# Nanobody mutations at the surface of a GIY-YIG domain-containing protein

The nanobody covers a mixed surface of strands, helices and loops on a GIY-YIG domain-containing protein from Flavobacteriales, where aromatic and aliphatic side chains lie among polar and acidic ones.

Target sequence: MKPGFVYIMTNKNHTTLYTGVTSNLPKRVQQHKETYYEQSFTSRYKLYILVYWESFQEIGDAIFREKQIKAGSRQKKLDLINSINPEWRDLTGDIENIMDPF

Starting nanobody sequence: QVQLQESGGGLVQAGGSLRLSCTTSGFFFYFFAMSWFRQAPGEEREFVGAISWNGGTTDYADSVKGRFTISRDNAKNTFYLQMNSLKTEDTAVYYCAKLRGGYVRRSESFVDYWGQGTQVTVSS

Predicted complex (target, then binder):
């Protein structure tokens, strides 16, 4: 059994949103912040701020959810963020002390 | 496999207090919100309260607000309901519930797994 997470990253000006899925949210967010991947979309656009995440018992459900969110409008992504993080704080601090939960 | 085990139920006089515990296993407790529901005989199961994954947000049904307090201990994988100023109307089977996701939701449609329930009986 492998849990899953859907998440949304943004840049400091909140102008670009990136939706992703992972089985290890703390590790994936750390990778985004370290910017070691020149070829990845998120490192090229400086998408370092975690503004939203959802947890799932099974990774397959997270993958399905990620596709739903990606297919949706920008406004729907904004609605998700505002529903749990109206101040648009970087949520990394909430999860960063969990170095390897899996 | 996911397991939720409630404890702490029993018989108590009106005005009294009880503390319920929900010990969990089989999932990464830290990343999920948890909720308490209750069901009196012949009634539909109703929301009591919920707590977010990190404990930063709580929500309570109006009927228990101010009397019940939800907390969690992520180091022990345990979720609690402190019930004070109990009324006979609080008599019910209380269920621990693991929610889908880390955020507080009231609807049963967000429940992934239920505990077996523990009986709370408040006598006058």
């Amino acid at each position: 059994m492998k849990p899953g997470f859907v998440y949304i990253m943004t840049n400091k000006n909140h102008t670009t949103l990136y939706t992703g899925v992972t089985s290890n949210l703390p590790k994936r967010v750390q990778q985004h912040k370290e910017t070691y991947y020149e070829q990845s979309f998120t490192s090229r656009y400086k998408l370092y701020i975690l503004v939203y995440w959802e947890s799932f018992q099974e990774i397959g459900d997270a993958i399905f959810r990620e596709k739903q969110i990606k297919a949706g409008s920008r406004q729907k992504k904004l609605d998700l963020i505002n529903s749990i993080n109206p101040e648009w704080r970087d949520l990394t601090g909430d999860i960063e002390n969990i170095m390897d939960p899996f | 496999q996911v397991q939720l085990q409630e404890s702490g139920g029993g018989l108590v006089q009106a005005g009294g207090s009880l503390r319920l515990s929900c010990t969990t296993s089989g999932f990464f407790f830290y990343f999920f919100a948890m909720s308490w529901f209750r069901q009196a005989p012949g009634e539909e199961r109703e929301f009591v309260g919920a707590i977010s994954w990190n404990g930063g947000t709580t929500d309570y049904a109006d009927s228990v607000k101010g009397r019940f307090t939800i907390s969690r201990d992520n180091a022990k994988n345990t979720f609690y309901l402190q019930m004070n100023s109990l009324k006979t109307e609080d008599t019910a089977v209380y269920y621990c519930a693991k929610l889908r996701g880390g955020y507080v939701r009231r609807s049963e449609s967000f429940v992934d797994y239920w505990g077996q329930g523990t009986q709370v009986t408040v006598s006058s």

The target's strands contribute Phe5 and the stretch from Tyr52 to Phe56, its helices include Ser83, Ile84 and Asp94, and its loops present Pro3, Gln57, Ile98, Pro101 and Phe102. Numbering is sequential along each chain and follows no antibody scheme. All structures and binding effects here are computed, not measured. Each candidate is built from and compared with the parent sequence, the best design up to that point.

## Phe32 to His

Phe32 to His reduces predicted target engagement. This CDR1 mutation replaces a hydrophobic ring with a smaller, polar one. Neither the starting nanobody nor the candidate is placed reliably on the target, so contacts cannot explain the result.

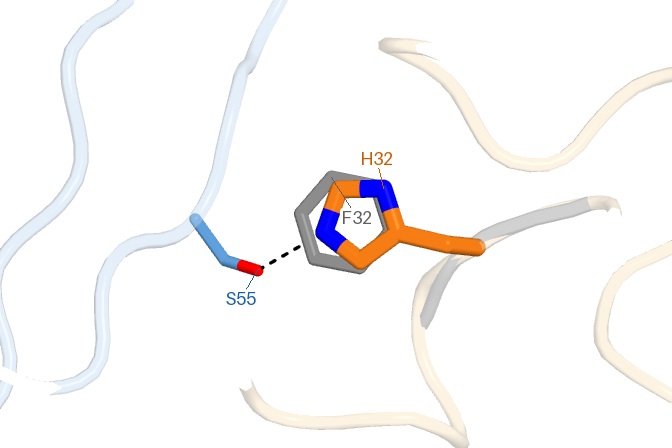
Phe32 to His near target Ser55, with the old binder laid onto the new pose, the old side chain in gray, the new one in orange and the target in blue. In every panel, a dashed line is a polar contact in that particular model; the text follows the consensus of the predictions, so the two can differ.

## Trp53 to Lys

The modelled interface for binder Trp53 to Lys is likely worse than that of the parent sequence. CDR2 trades a broad aromatic face for a flexible, positively charged chain. That may cost packing surface, although both poses are uncertain.

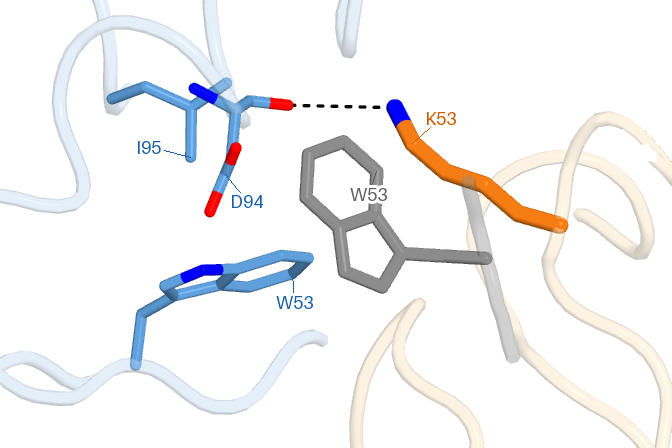
Binder Trp53 to Lys, with target Trp53, Asp94 and Ile95.

## Phe32 to Ser

Phe32 to Ser seems to diminish predicted affinity. No dependable pose emerges, but the losses with both serine and histidine suggest that this CDR1 position prefers a large, nonpolar side chain.

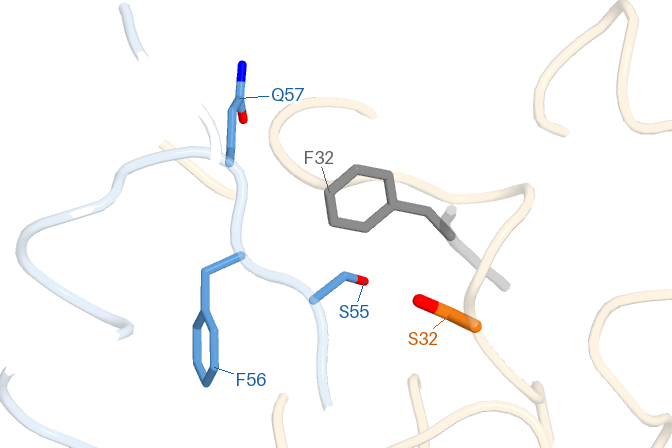
Phe32 to Ser, with target Ser55, Phe56 and Gln57.

## Tyr30 to Asn, Arg100 to Ile and Tyr103 to Arg

Together, Tyr30 to Asn, Arg100 to Ile and Tyr103 to Arg reduce computed target engagement. They remove aromatic rings from CDR1 and CDR3 and move a positive charge along CDR3. The binding geometry remains unresolved, and no single mutation can be blamed.

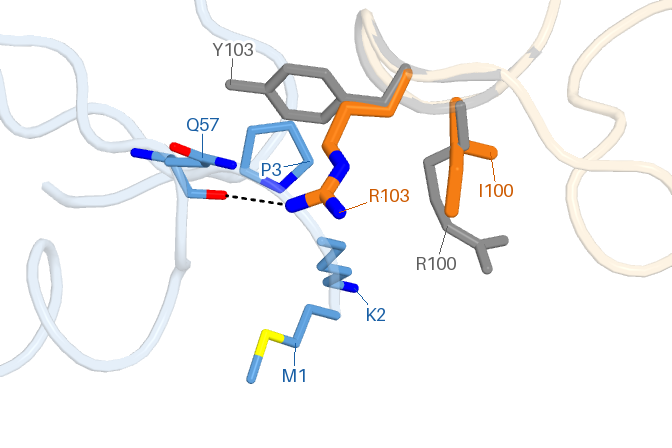
Tyr103 to Arg and Arg100 to Ile, with target Met1, Lys2, Pro3 and Gln57 and the old binder laid onto the new pose.

## Phe31 to Arg, Phe32 to Leu and Tyr113 to Asn

The predicted interface for Phe31 to Arg, Phe32 to Leu and Tyr113 to Asn is likely worse than that of the parent sequence. CDR1 loses adjacent rings and gains a charge, while CDR3 loses a tyrosine. There are no trustworthy contacts to separate these effects.

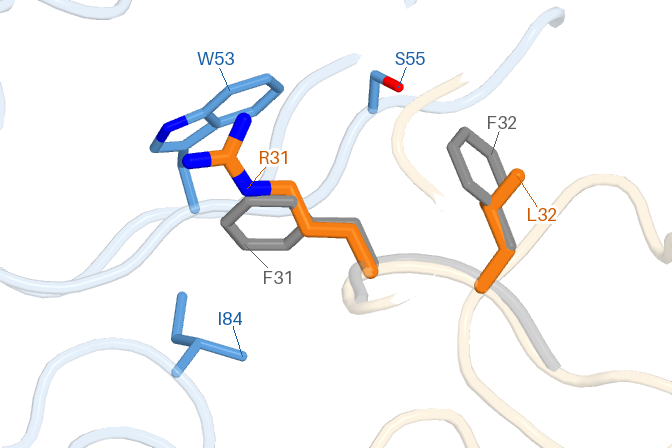
Phe31 to Arg and Phe32 to Leu, with target Trp53, Ser55 and Ile84 and the old binder laid onto the new pose.

## Asn54 to His

Asn54 to His appears to lower predicted affinity. An imidazole ring replaces a small amide in CDR2, and the nanobody's placement stays too uncertain to show why this hurts.

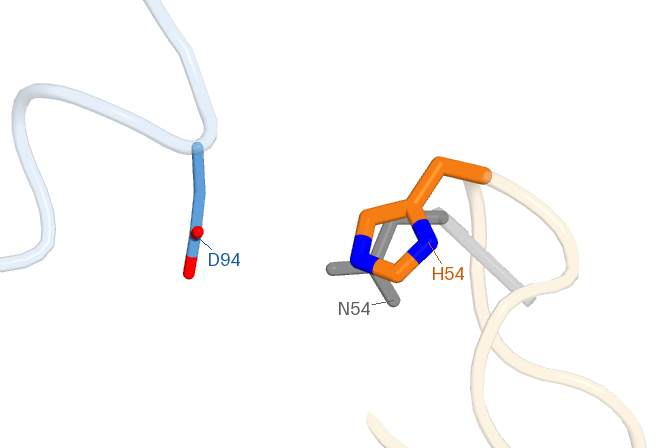
Asn54 to His, with target Asp94.

## Asn54 to Trp

Asn54 to Trp reduces modelled target engagement, again without a settled pose. Both rings tried here rank below asparagine, which may reflect a limited tolerance for bulk. The starting nanobody remains the parent sequence.

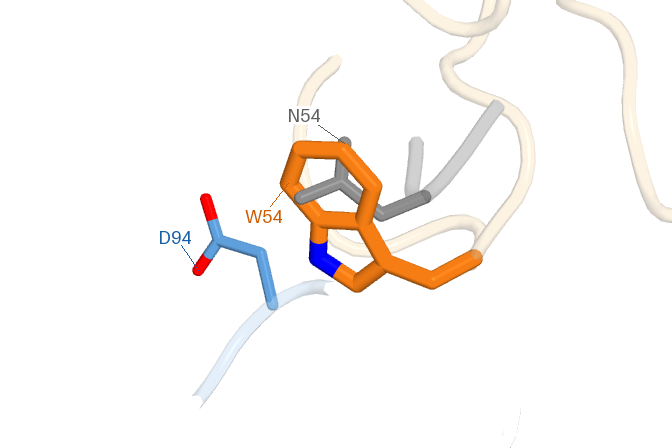
Asn54 to Trp, with target Asp94.

## Gly101 to Gln

The predicted interface for Gly101 to Gln is far better than that of the parent sequence. The nanobody now takes a well-defined position, with Gln101 of CDR3 resting against target Glu54. Adding a side chain may supply packing or restrict the loop's flexibility, though this contact alone hardly explains so large a gain. The mutation is carried forward.

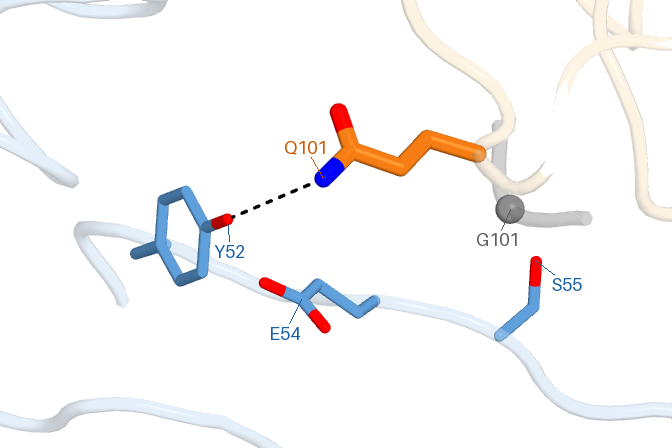
Gly101 to Gln, with target Tyr52, Glu54 and Ser55.

## Phe28 to Thr

Phe28 to Thr seems to diminish predicted affinity sharply. In the parent sequence, Phe28 of CDR1 lies against target Met1, Pro3 and Gln57, and its backbone hydrogen-bonds to Gln57. With the smaller threonine the pose becomes unreliable, suggesting that the ring's packing matters in this background. Phenylalanine stays.

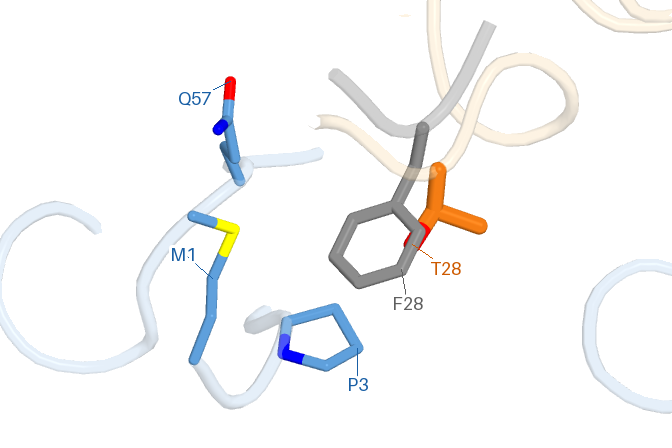
Phe28 to Thr, with target Met1, Pro3 and Gln57.

## Tyr103 to Glu

Tyr103 to Glu greatly reduces predicted target engagement. Tyr103 of CDR3 packs against target Trp53 and Ile84 and hydrogen-bonds to both the side chain and backbone of that tryptophan. Glutamate offers less nonpolar surface and adds a charge, which this parent sequence apparently cannot accommodate. The candidate lacks a clear pose and is set aside.

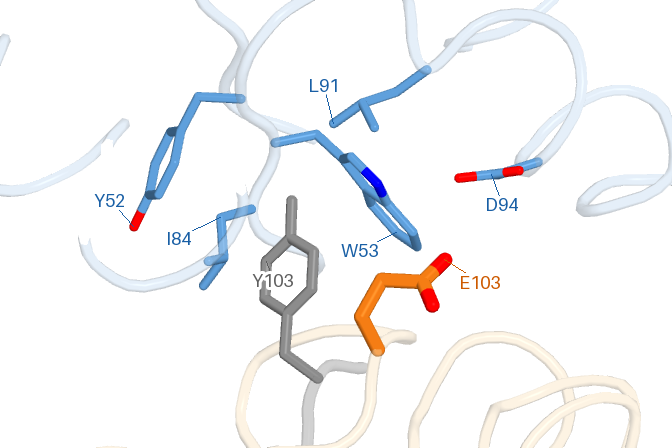
Tyr103 to Glu, with target Tyr52, Trp53, Ile84, Leu91 and Asp94.

## Tyr30 to Asn, Gln101 to Gly and Tyr103 to Pro

The modelled interface for Tyr30 to Asn, Gln101 to Gly and Tyr103 to Pro is likely about equal to that of the parent sequence, which is retained. Binder position 30 shifts from target Ile98 and Pro101 to Phe102. Pro103 keeps the packing against target Trp53 and Ile84 but loses tyrosine's hydrogen bonds. Gly101 gives up packing on target Glu54 and forms a backbone-to-backbone hydrogen bond with Ser55.

Elsewhere, the backbone of binder Gly102 also bonds to target Ser55, while binder Trp53 and Arg100 reach target Asn97 and Phe56, respectively. Binder Phe31 stops packing on target Ser55, and framework Ala75 leaves target Phe102. These gains and losses plausibly cancel.

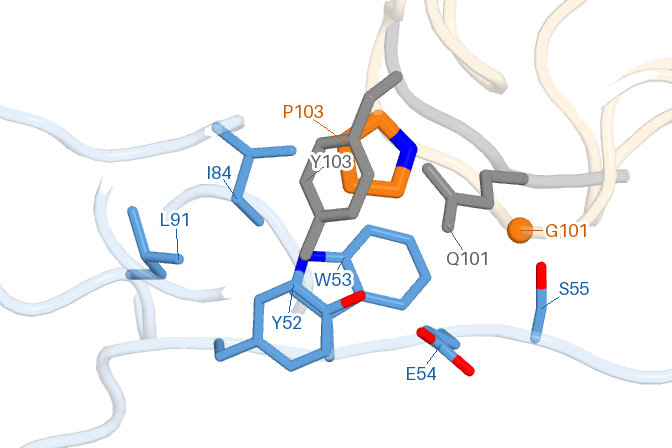
Tyr103 to Pro and Gln101 to Gly, with target Tyr52 through Ser55, Ile84 and Leu91.

## Phe31 to Leu

Phe31 to Leu seems to enhance predicted affinity. Leucine preserves this CDR1 position's packing against target Pro3, Phe5 and Ile98 and its backbone hydrogen bond to Ser55. Packing on Ser55 disappears, as does that of binder Tyr30 on target Ile98. The smaller, branched chain may fit the hydrophobic patch more easily, but the contacts themselves show no gain. Leu31 joins Gln101 in the parent sequence.

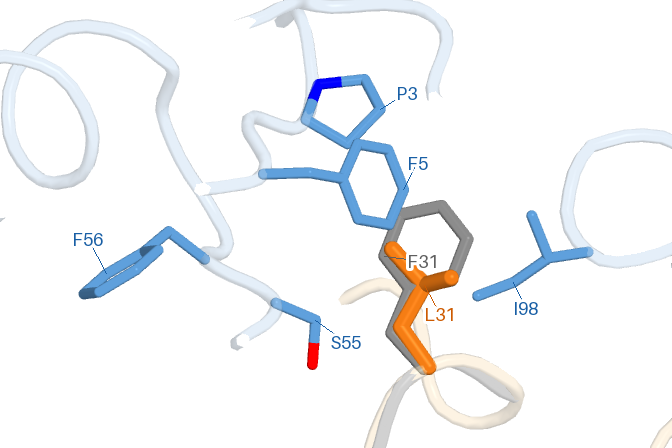
Phe31 to Leu, with target Pro3, Phe5, Ser55, Phe56 and Ile98.

## Gly26 to Gln, Tyr30 to Phe and Trp53 to Tyr

Gly26 to Gln, Tyr30 to Phe and Trp53 to Tyr together greatly reduce computed target engagement. In the parent sequence, binder Gly26 only grazes target Gln57, Tyr30 rests on target Pro101, and binder Trp53 meets target Trp53 and Ile98. The candidate cannot be placed with confidence. Added bulk at 26, the missing hydroxyl at 30 or the smaller ring at 53 could each contribute, and none is kept.

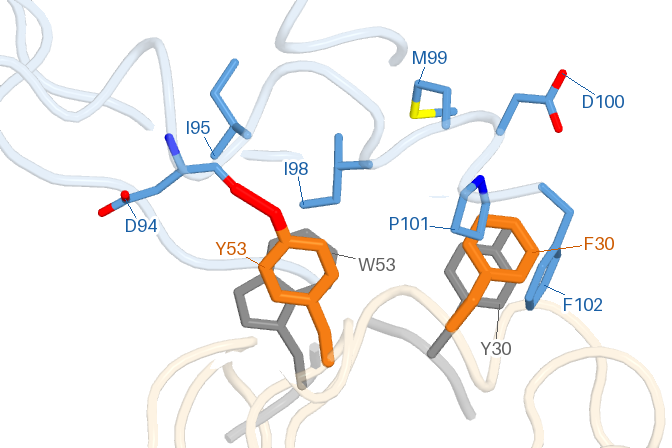
Binder Trp53 to Tyr and Tyr30 to Phe, with target Asp94, Ile95 and Ile98 through Phe102.

## Phe28 to Thr, Gln101 to Gly and Tyr103 to Glu

The predicted interface for Phe28 to Thr, Gln101 to Gly and Tyr103 to Glu is likely better than that of the parent sequence. Thr28 exchanges packing on target Pro3 and Gln57 for a side-chain hydrogen bond to Gln57, keeping the backbone bond. Position 101 makes only glancing contact before and after. Glu103 still packs against target Trp53 and Ile84 and bonds to the tryptophan's side chain, but loses the bond to its backbone and sits near the like-charged target Asp94.

New hydrogen bonds link binder Trp53 to the backbone of target Asp94, the binder's Gly102 backbone to target Ser55, and binder Arg105 to target Tyr52. Binder Leu31 loses contact with target Pro3.

Thr28 and Glu103 each fare far worse as single mutations alongside Phe31 and Gln101, so their effects appear to depend on context. Restoring glycine may let CDR3 settle differently, but no candidate isolates that effect. All three mutations are carried forward.

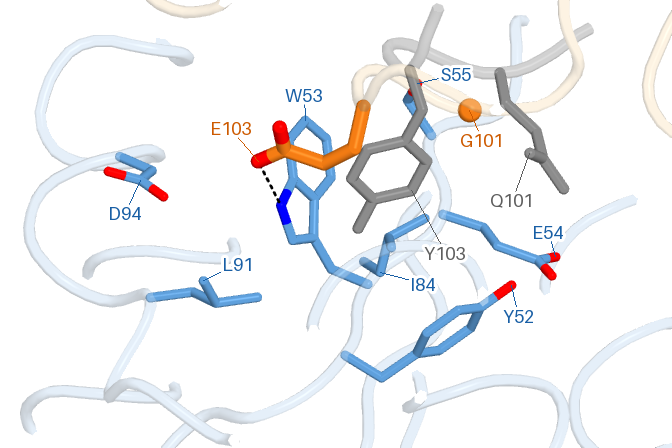
Tyr103 to Glu and Gln101 to Gly, with target Tyr52 through Ser55, Ile84, Leu91 and Asp94.

## Tyr30 to Ile

Tyr30 to Ile seems to diminish predicted affinity. Binder Tyr30 spans target Pro101 and Phe102, whereas isoleucine reaches only Pro101. Framework Asn74 also loses its contact with Phe102. Poorer coverage of this target loop probably accounts for the decline, and tyrosine stays.

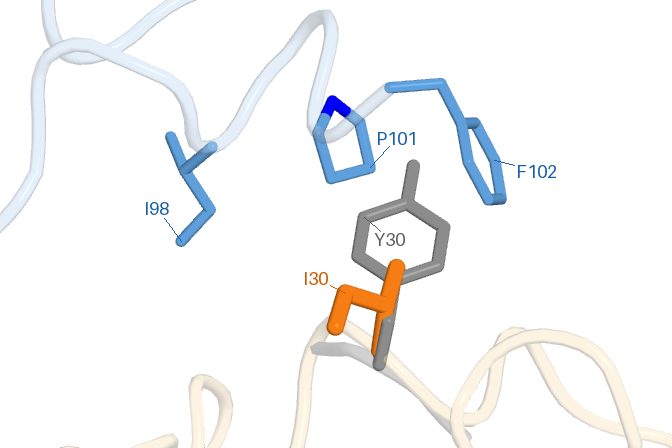
Tyr30 to Ile, with target Ile98, Pro101 and Phe102.

## Gly102 to Leu

Gly102 to Leu greatly reduces modelled target engagement. The backbone of Gly102 in CDR3 hydrogen-bonds to target Ser55, and with leucine no reliable pose remains. A bulky side chain may block close approach to the strand or disfavor a backbone shape that glycine allows.

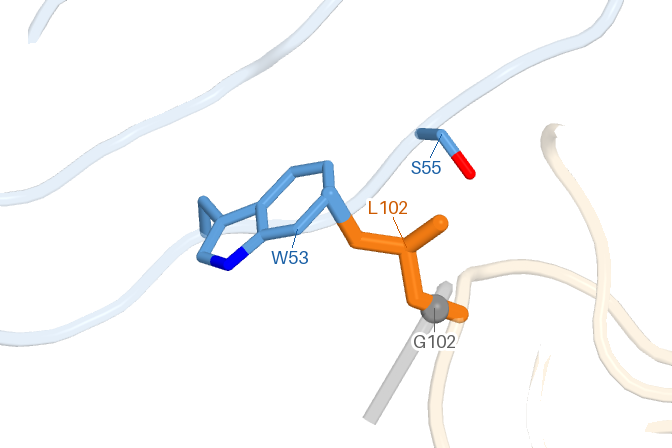
Gly102 to Leu, with target Trp53 and Ser55.

## What the predictions favor at this surface

The highest-ranked candidate differs from the start by Phe28 to Thr, Phe31 to Leu and Tyr103 to Glu. It ranks far above the start, and its interface is predicted with confidence.

Final nanobody sequence: QVQLQESGGGLVQAGGSLRLSCTTSGFTFYLFAMSWFRQAPGEEREFVGAISWNGGTTDYADSVKGRFTISRDNAKNTFYLQMNSLKTEDTAVYYCAKLRGGEVRRSESFVDYWGQGTQVTVSS

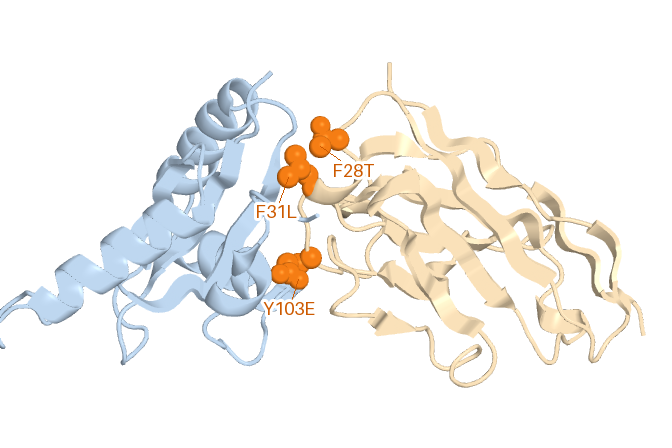
The whole final complex, with the target in pale blue, the binder in pale orange and side chains that differ from the start as orange spheres.

The predictions favor hydrophobic packing around backbone hydrogen bonds from binder positions 31 and 102 to target Ser55. In CDR1, they favor leucine at 31 against target Phe5 and Ile98, phenylalanine at 32 against Ser55 and Phe56, and tyrosine at 30 across Pro101 and Phe102. In CDR2, tryptophan at 53 covers target Trp53 and Ile98.

In CDR3, the preferred arrangement has glycine at 102 and a side chain at 103 that packs against target Trp53 and Ile84. Binder Arg105 forms a salt bridge with target Glu54 and hydrogen bonds with Tyr52 and Ser83, while binder Phe110 rests on Ser83, although neither position is varied.

The predictions disfavor bulk at binder position 102, rings at 54, small or polar replacements at 32, lysine at 53 and isoleucine at 30. The polar Thr28 and Glu103 are favored together with Leu31 and Gly101, but not singly in a background of Phe31 and Gln101.